# Heavy- and light-chain changes in an antibody Fv against the urease accessory protein UreE

## Starting design and how it sits

The target is UreE, a urease accessory protein from an unclassified Planococcus; proteins of this family deliver nickel to urease. The binder is an antibody Fv, with a heavy-chain variable domain (H:) and a light-chain variable domain (L:). Residues are numbered sequentially along each chain, not by an antibody scheme. Both the structures and the binding changes described here are computed by models; none is measured.

Target sequence: MIIEKVVTNIEEMDKTEIGKRHIEKVYLESAYLVKRIQRVKTDHGNELGIRLKEARDLVAGDVLFMDDKNMIVIDVLSDDLIVISPRSINEMGNIAHQLGNRHLPAQFEGDDMLVQYDYLVEELLQEMGIPFKREDRKVKKAFRHIGHSHE

Starting binder sequence: VH: EVQLVESGGGLVQPGGSLRLSCVASGLSLSGYEMSWVRQAPGKGLEWVSAIGPTGATTYYSDSVKGRFTISRDSSMNTLYLQMDSLRVEDTAVYFCAREPGVISGGYYTFPDGFDYWGQGTLVTVSS VL: QSVVTQPPSVSAAPGQKVTISCSGGSFDDDGYSVSWYQQLPGTAPKLLIYDNNKRASGIPDRFSGSKSGTSATLDITGLQTGDEADYYCGTNDVSLMAYVFGGGTKLTVL

Predicted structure:
């Protein structure tokens, strides 16, 4: 079976419509969310081809297939993250600038900055005295480099 | 400086075992897919195994499936290959290689391929 | 099964152009790309081209790649004696969930 588009996202669905169906999952590492064409396996052992026609990333909760009894949904595996919790806007500005200069992609949740674990980043945060913790966490979107588009 | 350094190669008898290591310095392996690629003497490149950024997803070529185990340790910035039930055909230089991360530009930004390579470690399987 | 074919050798004089072909496999799917690697004698491979036609950092513009249908090419213009090496194409095999290299092409600069 070849999936050429995402049907919907589970967060956009009515809970009663979700409850009518058995959920079969495709577990992906967050780095693979940017792969428009890939072959994946579900938690039931079924193999699928993904071949998206649109230039878009997959995201957690994307529904690849749905009929009246079943749905196949993307679930993202946990990343080993550094969760940076700066104490002020100035602290956030300083660390975001430092990590941006190192070309490290980041995500933001509330007042926290998320980056993938990197021992050099851990050392930097310790030197700067900025609060952080290392944890496994599921992200909804891929870590993408903040950079220029070429046309 | 940025380096990937493989170690653990050597001479072993058929049926034996070796454990290869690849240590990165000046470059983080965290967040990247990593692979082992081998090259038998006088032959071409052969992909052996890959491991996803978290270590949860592993891939093996059919030639090594069931005999080799890839793993990684993010805290040590290290990639491993446990090689069991070695055969003469496994004789090769073994390279570790990093797949590039997300690349900005266009709508397709995650290329397949390997941007950093180690210099290799020789594994010789002979009786 | 994916088989990726390269000519075993090519040769040209300094200053000339050479074209190395790579064909077969599943890389005619536009979701997975062709990469090219240079391996100088006694060294590790080095990435030249990724995503079919994008040069890796530090690679001069006399190296260029393209992909059309089931075929990809690496062009090297202004050939230098230091370009004498083995060249490999590589791509994912979606059906095997494996990476595949071509057999390699030895470039001789005469």
């Amino acid at each position: 079976m070849i999936i050429e588009k995402v049907v919907t996202n589970i967060e956009e669905m009515d809970k009663t419509e979700i409850g009518k169906r058995h959920i079969e999952k495709v577990y992906l590492e967050s780095a693979y969310l940017v792969k428009r064409i890939q072959r994946v396996k579900t938690d039931h052992g079924n193999e699928l081809g993904i071949r998206l026609k649109e230039a878009r990333d997959l995201v957690a909760g994307d529904v690849l297939f749905m009929d009246d009894k079943n749905m196949i949904v993307i679930d993202v595996l946990s990343d080993d993250l550094i969760v940076i919790s700066p104490r002020s806007i100035n602290e956030m500005g300083n660390i975001a600038h430092q990590l941006g200069n190192r070309h490290l992609p980041a995500q933001f949740e509330g007042d926290d900055m998320l980056v993938q674990y990197d021992y050099l980043v851990e050392e930097l945060l310790q030197e700067m005295g900025i609060p952080f913790k290392r944890e496994d966490r599921k992200v909804k979107k891929a870590f993408r480099h903040i950079g220029h588009s070429h046309e | 400086e940025v380096q990937l350094v493989e170690s653990g190669g050597g001479l072993v008898q058929p049926g034996g075992s070796l454990r290869l290591s690849c240590v990165a310095s000046g470059l983080s392996l965290s967040g990247y897919e990593m692979s082992w690629v081998r090259q038998a003497p006088g032959k071409g490149l052969e992909w052996v195994s890959a491991i996803g950024p978290t270590g949860a997803t592993t891939y093996y070529s059919d030639s090594v499936k069931g005999r080799f185990t890839i793993s990684r340790d993010s805290s040590m910035n290290t990639l491993y290959l446990q090689m069991d039930s070695l055969r003469v055909e496994d004789t090769a230089v073994y390279f570790c290689a990093r797949e590039p991360g997300v690349i900005s530009g266009g709508y397709y930004t995650f290329p397949d391929g390997f941007d950093y390579w180690g210099q290799g470690t020789l594994v010789t399987v002979s009786s | 099964q994916s088989v990726v074919t390269q000519p075993p050798s090519v040769s040209a004089a300094p200053g000339q152009k050479v074209t190395i072909s790579c064909s077969g496999g599943s890389f005619d799917d536009d979701g997975y790309s062709v990469s090219w690697y240079q391996q100088l004698p006694g060294t590790a491979p080095k990435l030249l081209i990724y995503d079919n036609n994008k040069r890796a950092s530090g690679i001069p513009d006399r190296f260029s790649g393209s992909k059309s249908g089931t075929s990809a090419t690496l062009d090297i213009t202004g050939l230098q004696t230091g370009d004498e090496a083995d060249y490999y194409c590589g791509t994912n095999d979606v059906s095997l969930m494996a990476y595949v290299f071509g057999g390699g092409t030895k470039l001789t600069v005469l």

In the predicted complex, the heavy chain covers most of the site. In CDR-H2, H:P53, H:T54 and H:T57 gather around target E29, an acidic residue. In CDR-H1, H:E33 hydrogen-bonds to target Y32, while H:S28 and H:S30 sit near D118 and Y117. CDR-H3 reaches a mixed patch: H:V102 and H:F110 rest against target V34, H:D112 forms a salt bridge with K35, and H:Y107 lies on A55. The light chain contributes less, mainly through L:D29 with R51, L:Y32 with I37 and L:V94 with Q38.

This design is the first baseline. A variant predicted to bind better replaces it; otherwise the baseline stays as it is.

## H: T to E at position 109, with L: S to T at position 95

What the variant with T to E at position H:109 and S to T at position L:95 does to binding, relative to the baseline, is predicted to be essentially nothing. The baseline is unchanged. In CDR-H3, neither H:T109 nor H:E109 holds a lasting contact with the target. In CDR-L3, L:S95 has none either, whereas L:T95 gains a backbone hydrogen bond to target R39. That bond comes from the main chain, so the new side chain need not add much itself.

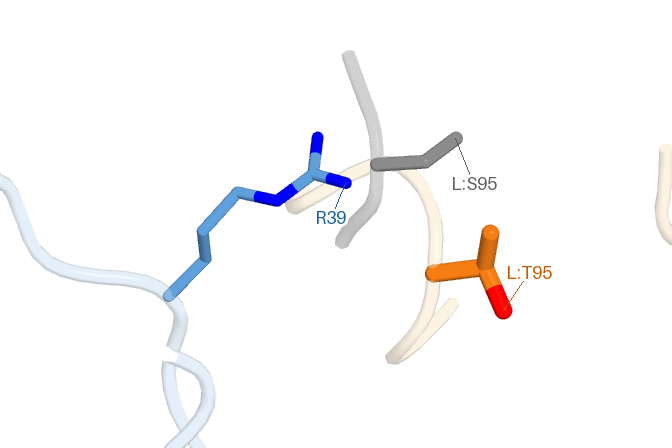
Close-up of S to T at position L:95 near target R39, with the old side chain in gray, the new one in orange and the target in blue. In every panel, a dashed line is a polar contact in that particular model; some don't hold up in repeat predictions, and the text doesn't count them.

## H: S to R at position 28 and G to H at position 106

It would seem that S to R at position H:28 with G to H at position H:106 leaves predicted affinity for the target where it was, and neither change is kept. In CDR-H1, H:S28 rests against target D118, and H:R28 forms a salt bridge with it, as opposite charges allow. In CDR-H3, H:G106 has only a slight contact with H150, while H:H106 makes a backbone hydrogen bond to R144. The side chain of H:S30 loses its hydrogen bond to the backbone of Y117, which may offset these gains.

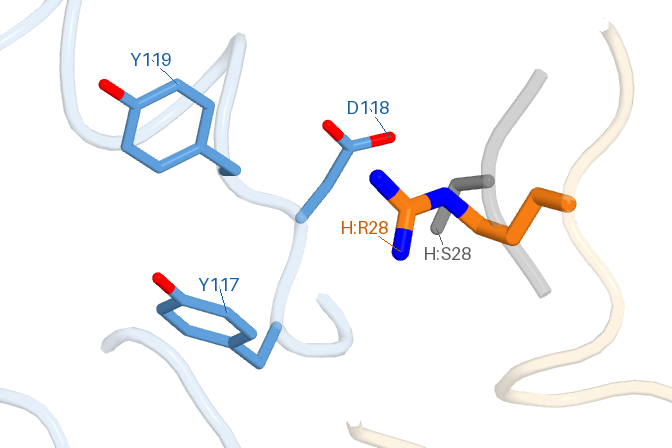
Close-up of S to R at position H:28 near target Y117, D118 and Y119.

## H: Y to D at position 108 and F to Y at position 110

With Y to D at position H:108 and F to Y at position H:110, both in CDR-H3, this binder is predicted to grip the target better. Both changes enter the baseline. H:Y108 has only a slight contact with target R36; H:D108 makes a backbone hydrogen bond to it. H:F110 and H:Y110 both lie against V34 and K35, and nearby H:Y107 now also reaches R56 and D57. An acidic side chain plausibly suits the neighborhood of basic R36, but the pair alone does not show which change matters.

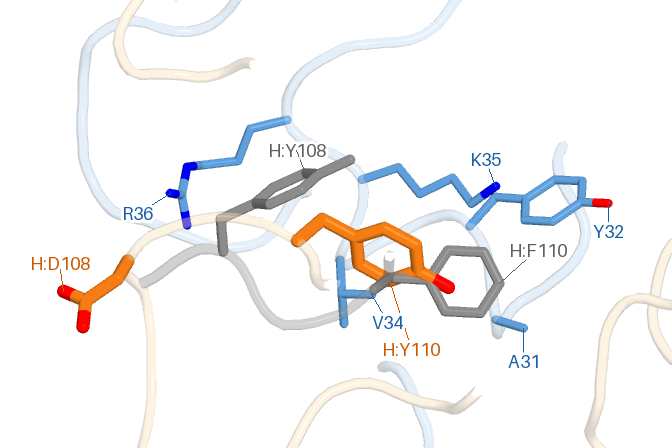
Close-up of F to Y at position H:110 and Y to D at position H:108 near target A31, Y32, V34, K35 and R36.

## H: Y to F at position 110

One would expect the variant with Y to F at position H:110, compared with the baseline, to bind the target just as tightly. The baseline keeps H:Y110. This change reverses half of the previous pair, and both aromatic rings cover target V34 and K35. The backbone hydrogen bond from L:V94 to R39 disappears without a predicted cost. Since phenylalanine does as well here, the earlier gain probably owes more to H:D108 than to the hydroxyl of H:Y110.

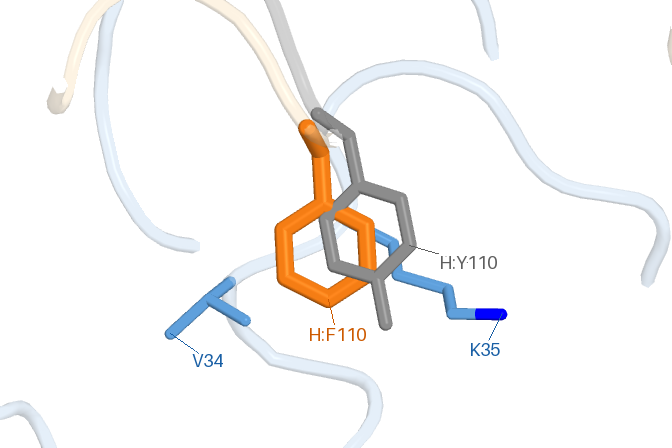
Close-up of Y to F at position H:110 near target V34 and K35.

## H: S to F at position 104 and Y to S at position 110

What the variant with S to F at position H:104 and Y to S at position H:110 does to predicted binding, relative to the baseline, is essentially nothing, so the baseline stands. H:S104 and H:F104 both keep a backbone-to-backbone hydrogen bond with target H145, and the phenylalanine adds contact with R144 and I146. H:Y110 gives up its aromatic cover of V34 and K35; the side chain of H:S110 instead hydrogen-bonds to the backbone of R36 and I37. The backbone bond from H:G106 to R144 is lost. New contacts may compensate for old ones, though the two changes cannot be separated.

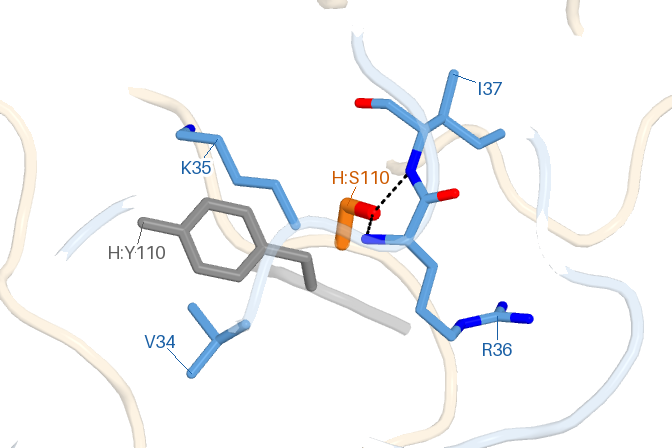
Close-up of Y to S at position H:110 near target V34, K35, R36 and I37.

## H: T to S at position 57

It would seem that T to S at position H:57 leaves predicted affinity where it was, and the baseline keeps threonine. Both residues, in CDR-H2, hydrogen-bond to target E29 through backbone and side chain. H:T57 also rests against E29 and Y32, contact that the smaller serine gives up. The shared hydroxyl, which preserves the polar link to E29, may be what matters most.

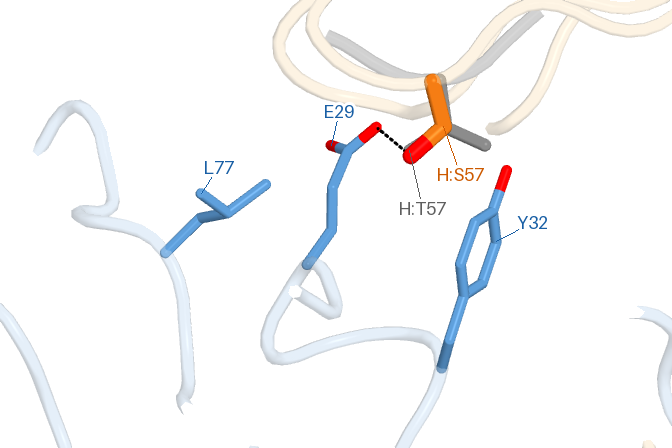
Close-up of T to S at position H:57 near target E29, Y32 and L77.

## L: S to T at position 95, alone

With S to T at position L:95, this binder is predicted to grip the target about the same, and the baseline does not change. Seen here without a companion, L:T95 touches target R39 only lightly, just as L:S95 does. Elsewhere, H:Y110 gains contact with I37 and L:V94 loses its backbone hydrogen bond to R39. Two small, similar hydroxyl side chains at the edge of the site would be expected to behave alike.

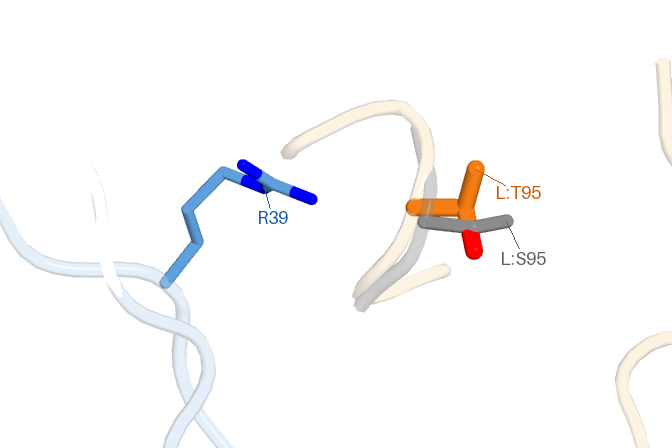
Close-up of S to T at position L:95 near target R39.

## H: Y to M at position 59

One would expect the variant with Y to M at position H:59, compared with the baseline, to bind the target just as tightly. Tyrosine stays in the baseline. H:Y59, in CDR-H2, lies against target Y32, while H:M59 makes only slight contact with it. The L:V94 bond to R39 is also absent. The aromatic contact at this position therefore seems to add little to the prediction.

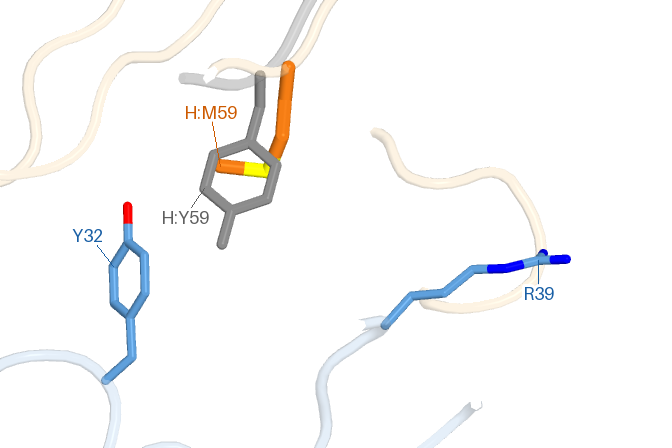
Close-up of Y to M at position H:59 near target Y32 and R39.

## H: P to M at position 100 and V to P at position 102

What the variant with P to M at position H:100 and V to P at position H:102 does to binding, relative to the baseline, is predicted to improve it. Both CDR-H3 changes are carried forward. H:P100 has no lasting target contact, whereas H:M100 rests against H148. H:V102 touches V34; H:P102 covers A31, V34 and R144, and both keep a backbone-to-backbone hydrogen bond with H145. H:Y110 gains A31 and Y32, and H:D112 forms a salt bridge with K35, while H:T57 loses its bonds to E29. Broader nonpolar contact may explain the gain, but credit cannot be divided between the two changes.

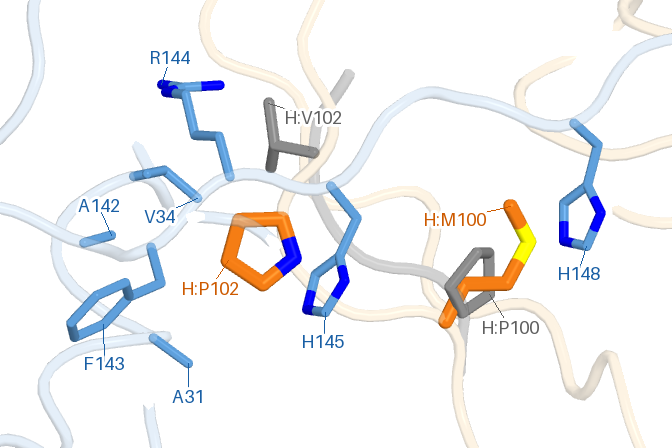
Close-up of V to P at position H:102 and P to M at position H:100 near target A31, V34, A142, F143, R144, H145 and H148.

## L: D to E at position 29

It would seem that D to E at position L:29 leaves predicted affinity for the target where it was; the baseline retains aspartate. In CDR-L1, L:D29 forms a salt bridge with target R51, but L:E29 makes no lasting contact despite having the same charge. H:T57 regains contact with Y32. The salt bridge at this edge of the site is probably worth little in the prediction.

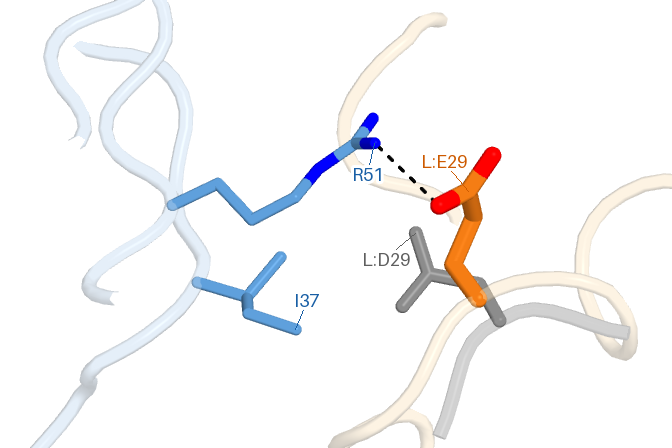
Close-up of D to E at position L:29 near target I37 and R51.

## H: D to E at position 112, with L: R to N at position 55

With D to E at position H:112 and R to N at position L:55, this binder is predicted to grip the target about the same. Neither change is kept. H:D112 and H:E112 both form a salt bridge with target K35, consistent with a need for negative charge rather than one exact length. In CDR-L2, L:R55 only grazes H148 and H150, and L:N55 touches nothing steadily. H:T57 gains contact with Y32, and H:M100 loses H148.

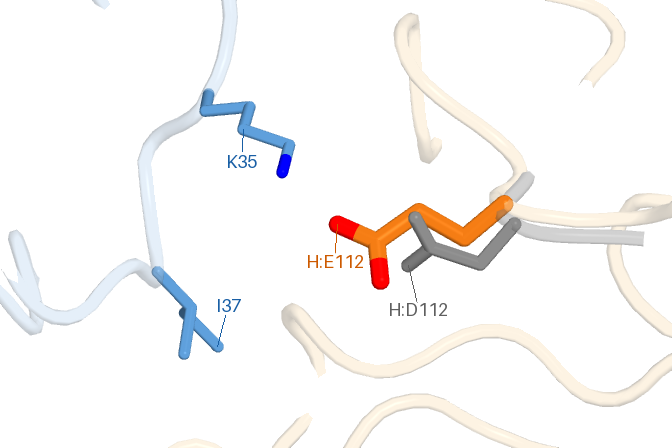
Close-up of D to E at position H:112 near target K35 and I37.

## H: T to S at position 54

One would expect the variant with T to S at position H:54, compared with the baseline, to bind the target more tightly. The serine enters the baseline. Both residues, in CDR-H2, hydrogen-bond to target E29 through backbone and side chain, though serine gives up threonine's extra contact. H:T57 regains a hydrogen bond to E29 and rests against it, and the H:D108 side chain now bonds to the backbone of R36. H:P53 loses Y32 and H:M100 loses H148. The smaller serine may let its neighbors settle better, but the contacts explain the gain only in part.

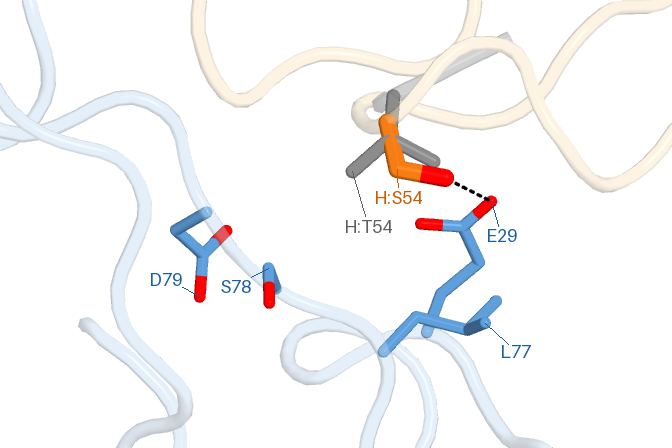
Close-up of T to S at position H:54 near target E29, L77, S78 and D79.

## H: D to Y at position 108 and Y to F at position 116

What the variant with D to Y at position H:108 and Y to F at position H:116 does to binding, relative to the baseline, is predicted to reduce it. The baseline is unchanged. H:D108 forms a salt bridge with target R36 and hydrogen-bonds to its backbone; H:Y108 has no lasting contact. The salt bridge from H:D112 to K35 is lost too. Position H:116 touches nothing steadily before or after, so loss of the acid at H:108 is the likelier cause, although the changes come together.

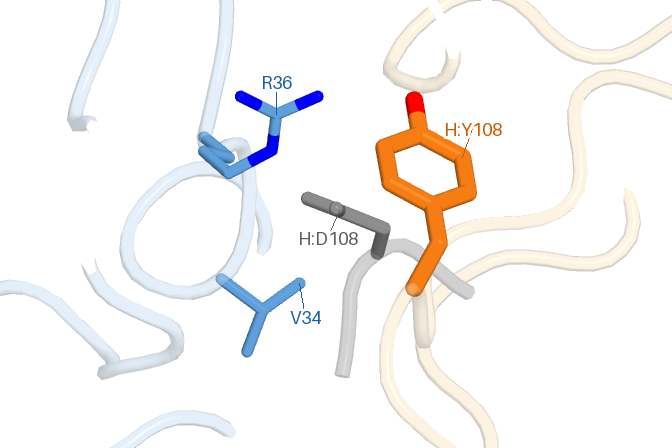
Close-up of D to Y at position H:108 near target V34 and R36.

## H: T to D at position 57 and G to R at position 106

It would seem that T to D at position H:57 with G to R at position H:106 leaves predicted affinity for the target far lower, and the baseline stands. H:T57 hydrogen-bonds to E29, whereas H:D57 sets a negative charge beside that acid. H:G106 loses its backbone hydrogen bond to R144 when it becomes arginine. H:E33 gains a salt bridge with R39, but contacts from H:S28 to D118 and from H:Y110 to A31 disappear. Repulsion at E29 is a plausible cause, though the share due to H:R106 is unknown.

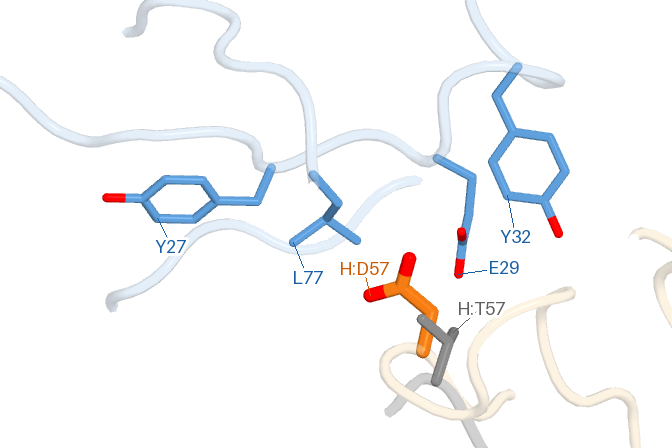
Close-up of T to D at position H:57 near target Y27, E29, Y32 and L77.

## The final design

The best design is the last baseline. It carries five heavy-chain changes: T to S at position 54, P to M at position 100, V to P at position 102, Y to D at position 108 and F to Y at position 110. It is predicted to bind far better than the starting design, and its modelled interface is held with moderate confidence.

Final binder sequence: VH: EVQLVESGGGLVQPGGSLRLSCVASGLSLSGYEMSWVRQAPGKGLEWVSAIGPSGATTYYSDSVKGRFTISRDSSMNTLYLQMDSLRVEDTAVYFCAREMGPISGGYDTYPDGFDYWGQGTLVTVSS VL: QSVVTQPPSVSAAPGQKVTISCSGGSFDDDGYSVSWYQQLPGTAPKLLIYDNNKRASGIPDRFSGSKSGTSATLDITGLQTGDEADYYCGTNDVSLMAYVFGGGTKLTVL

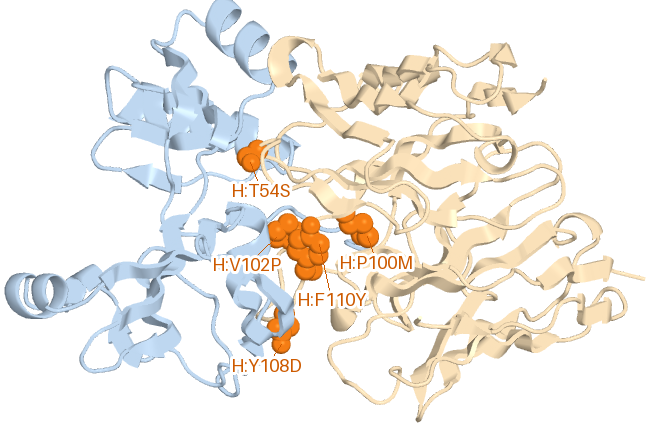
The whole final complex, with the target in pale blue, the binder in pale orange and the side chains that differ from the start as orange spheres.

## What this target wants from a binder

The predictions favor a heavy chain that matches two kinds of surface. Around target E29, they favor small hydroxyl side chains at H:54 and H:57. Serine is preferred to threonine at H:54, while either serves at H:57. An acid at H:57 is best avoided beside E29, although its one trial also changes H:106.

Around basic R36 and K35, the predictions favor acids in CDR-H3: aspartate at H:108, and aspartate or glutamate at H:112. Tyrosine at H:108 appears in the weaker design in both comparisons, each time alongside another change. Between these acids, H:110 is tolerant: tyrosine and phenylalanine perform alike, and serine is accepted when H:104 becomes phenylalanine.

Near A31, V34 and R144, proline at H:102 is favored together with methionine at H:100. That support belongs to the pair, and the methionine's contact with H148 comes and goes. At H:106, glycine is a sound choice; histidine is tolerated alongside arginine at H:28, while arginine at H:106 is doubtful.

The light chain matters less in the trials made. Conservative changes at L:29 and L:95 have no predicted effect, so effort is better spent on the heavy chain's fit to E29, K35 and R36.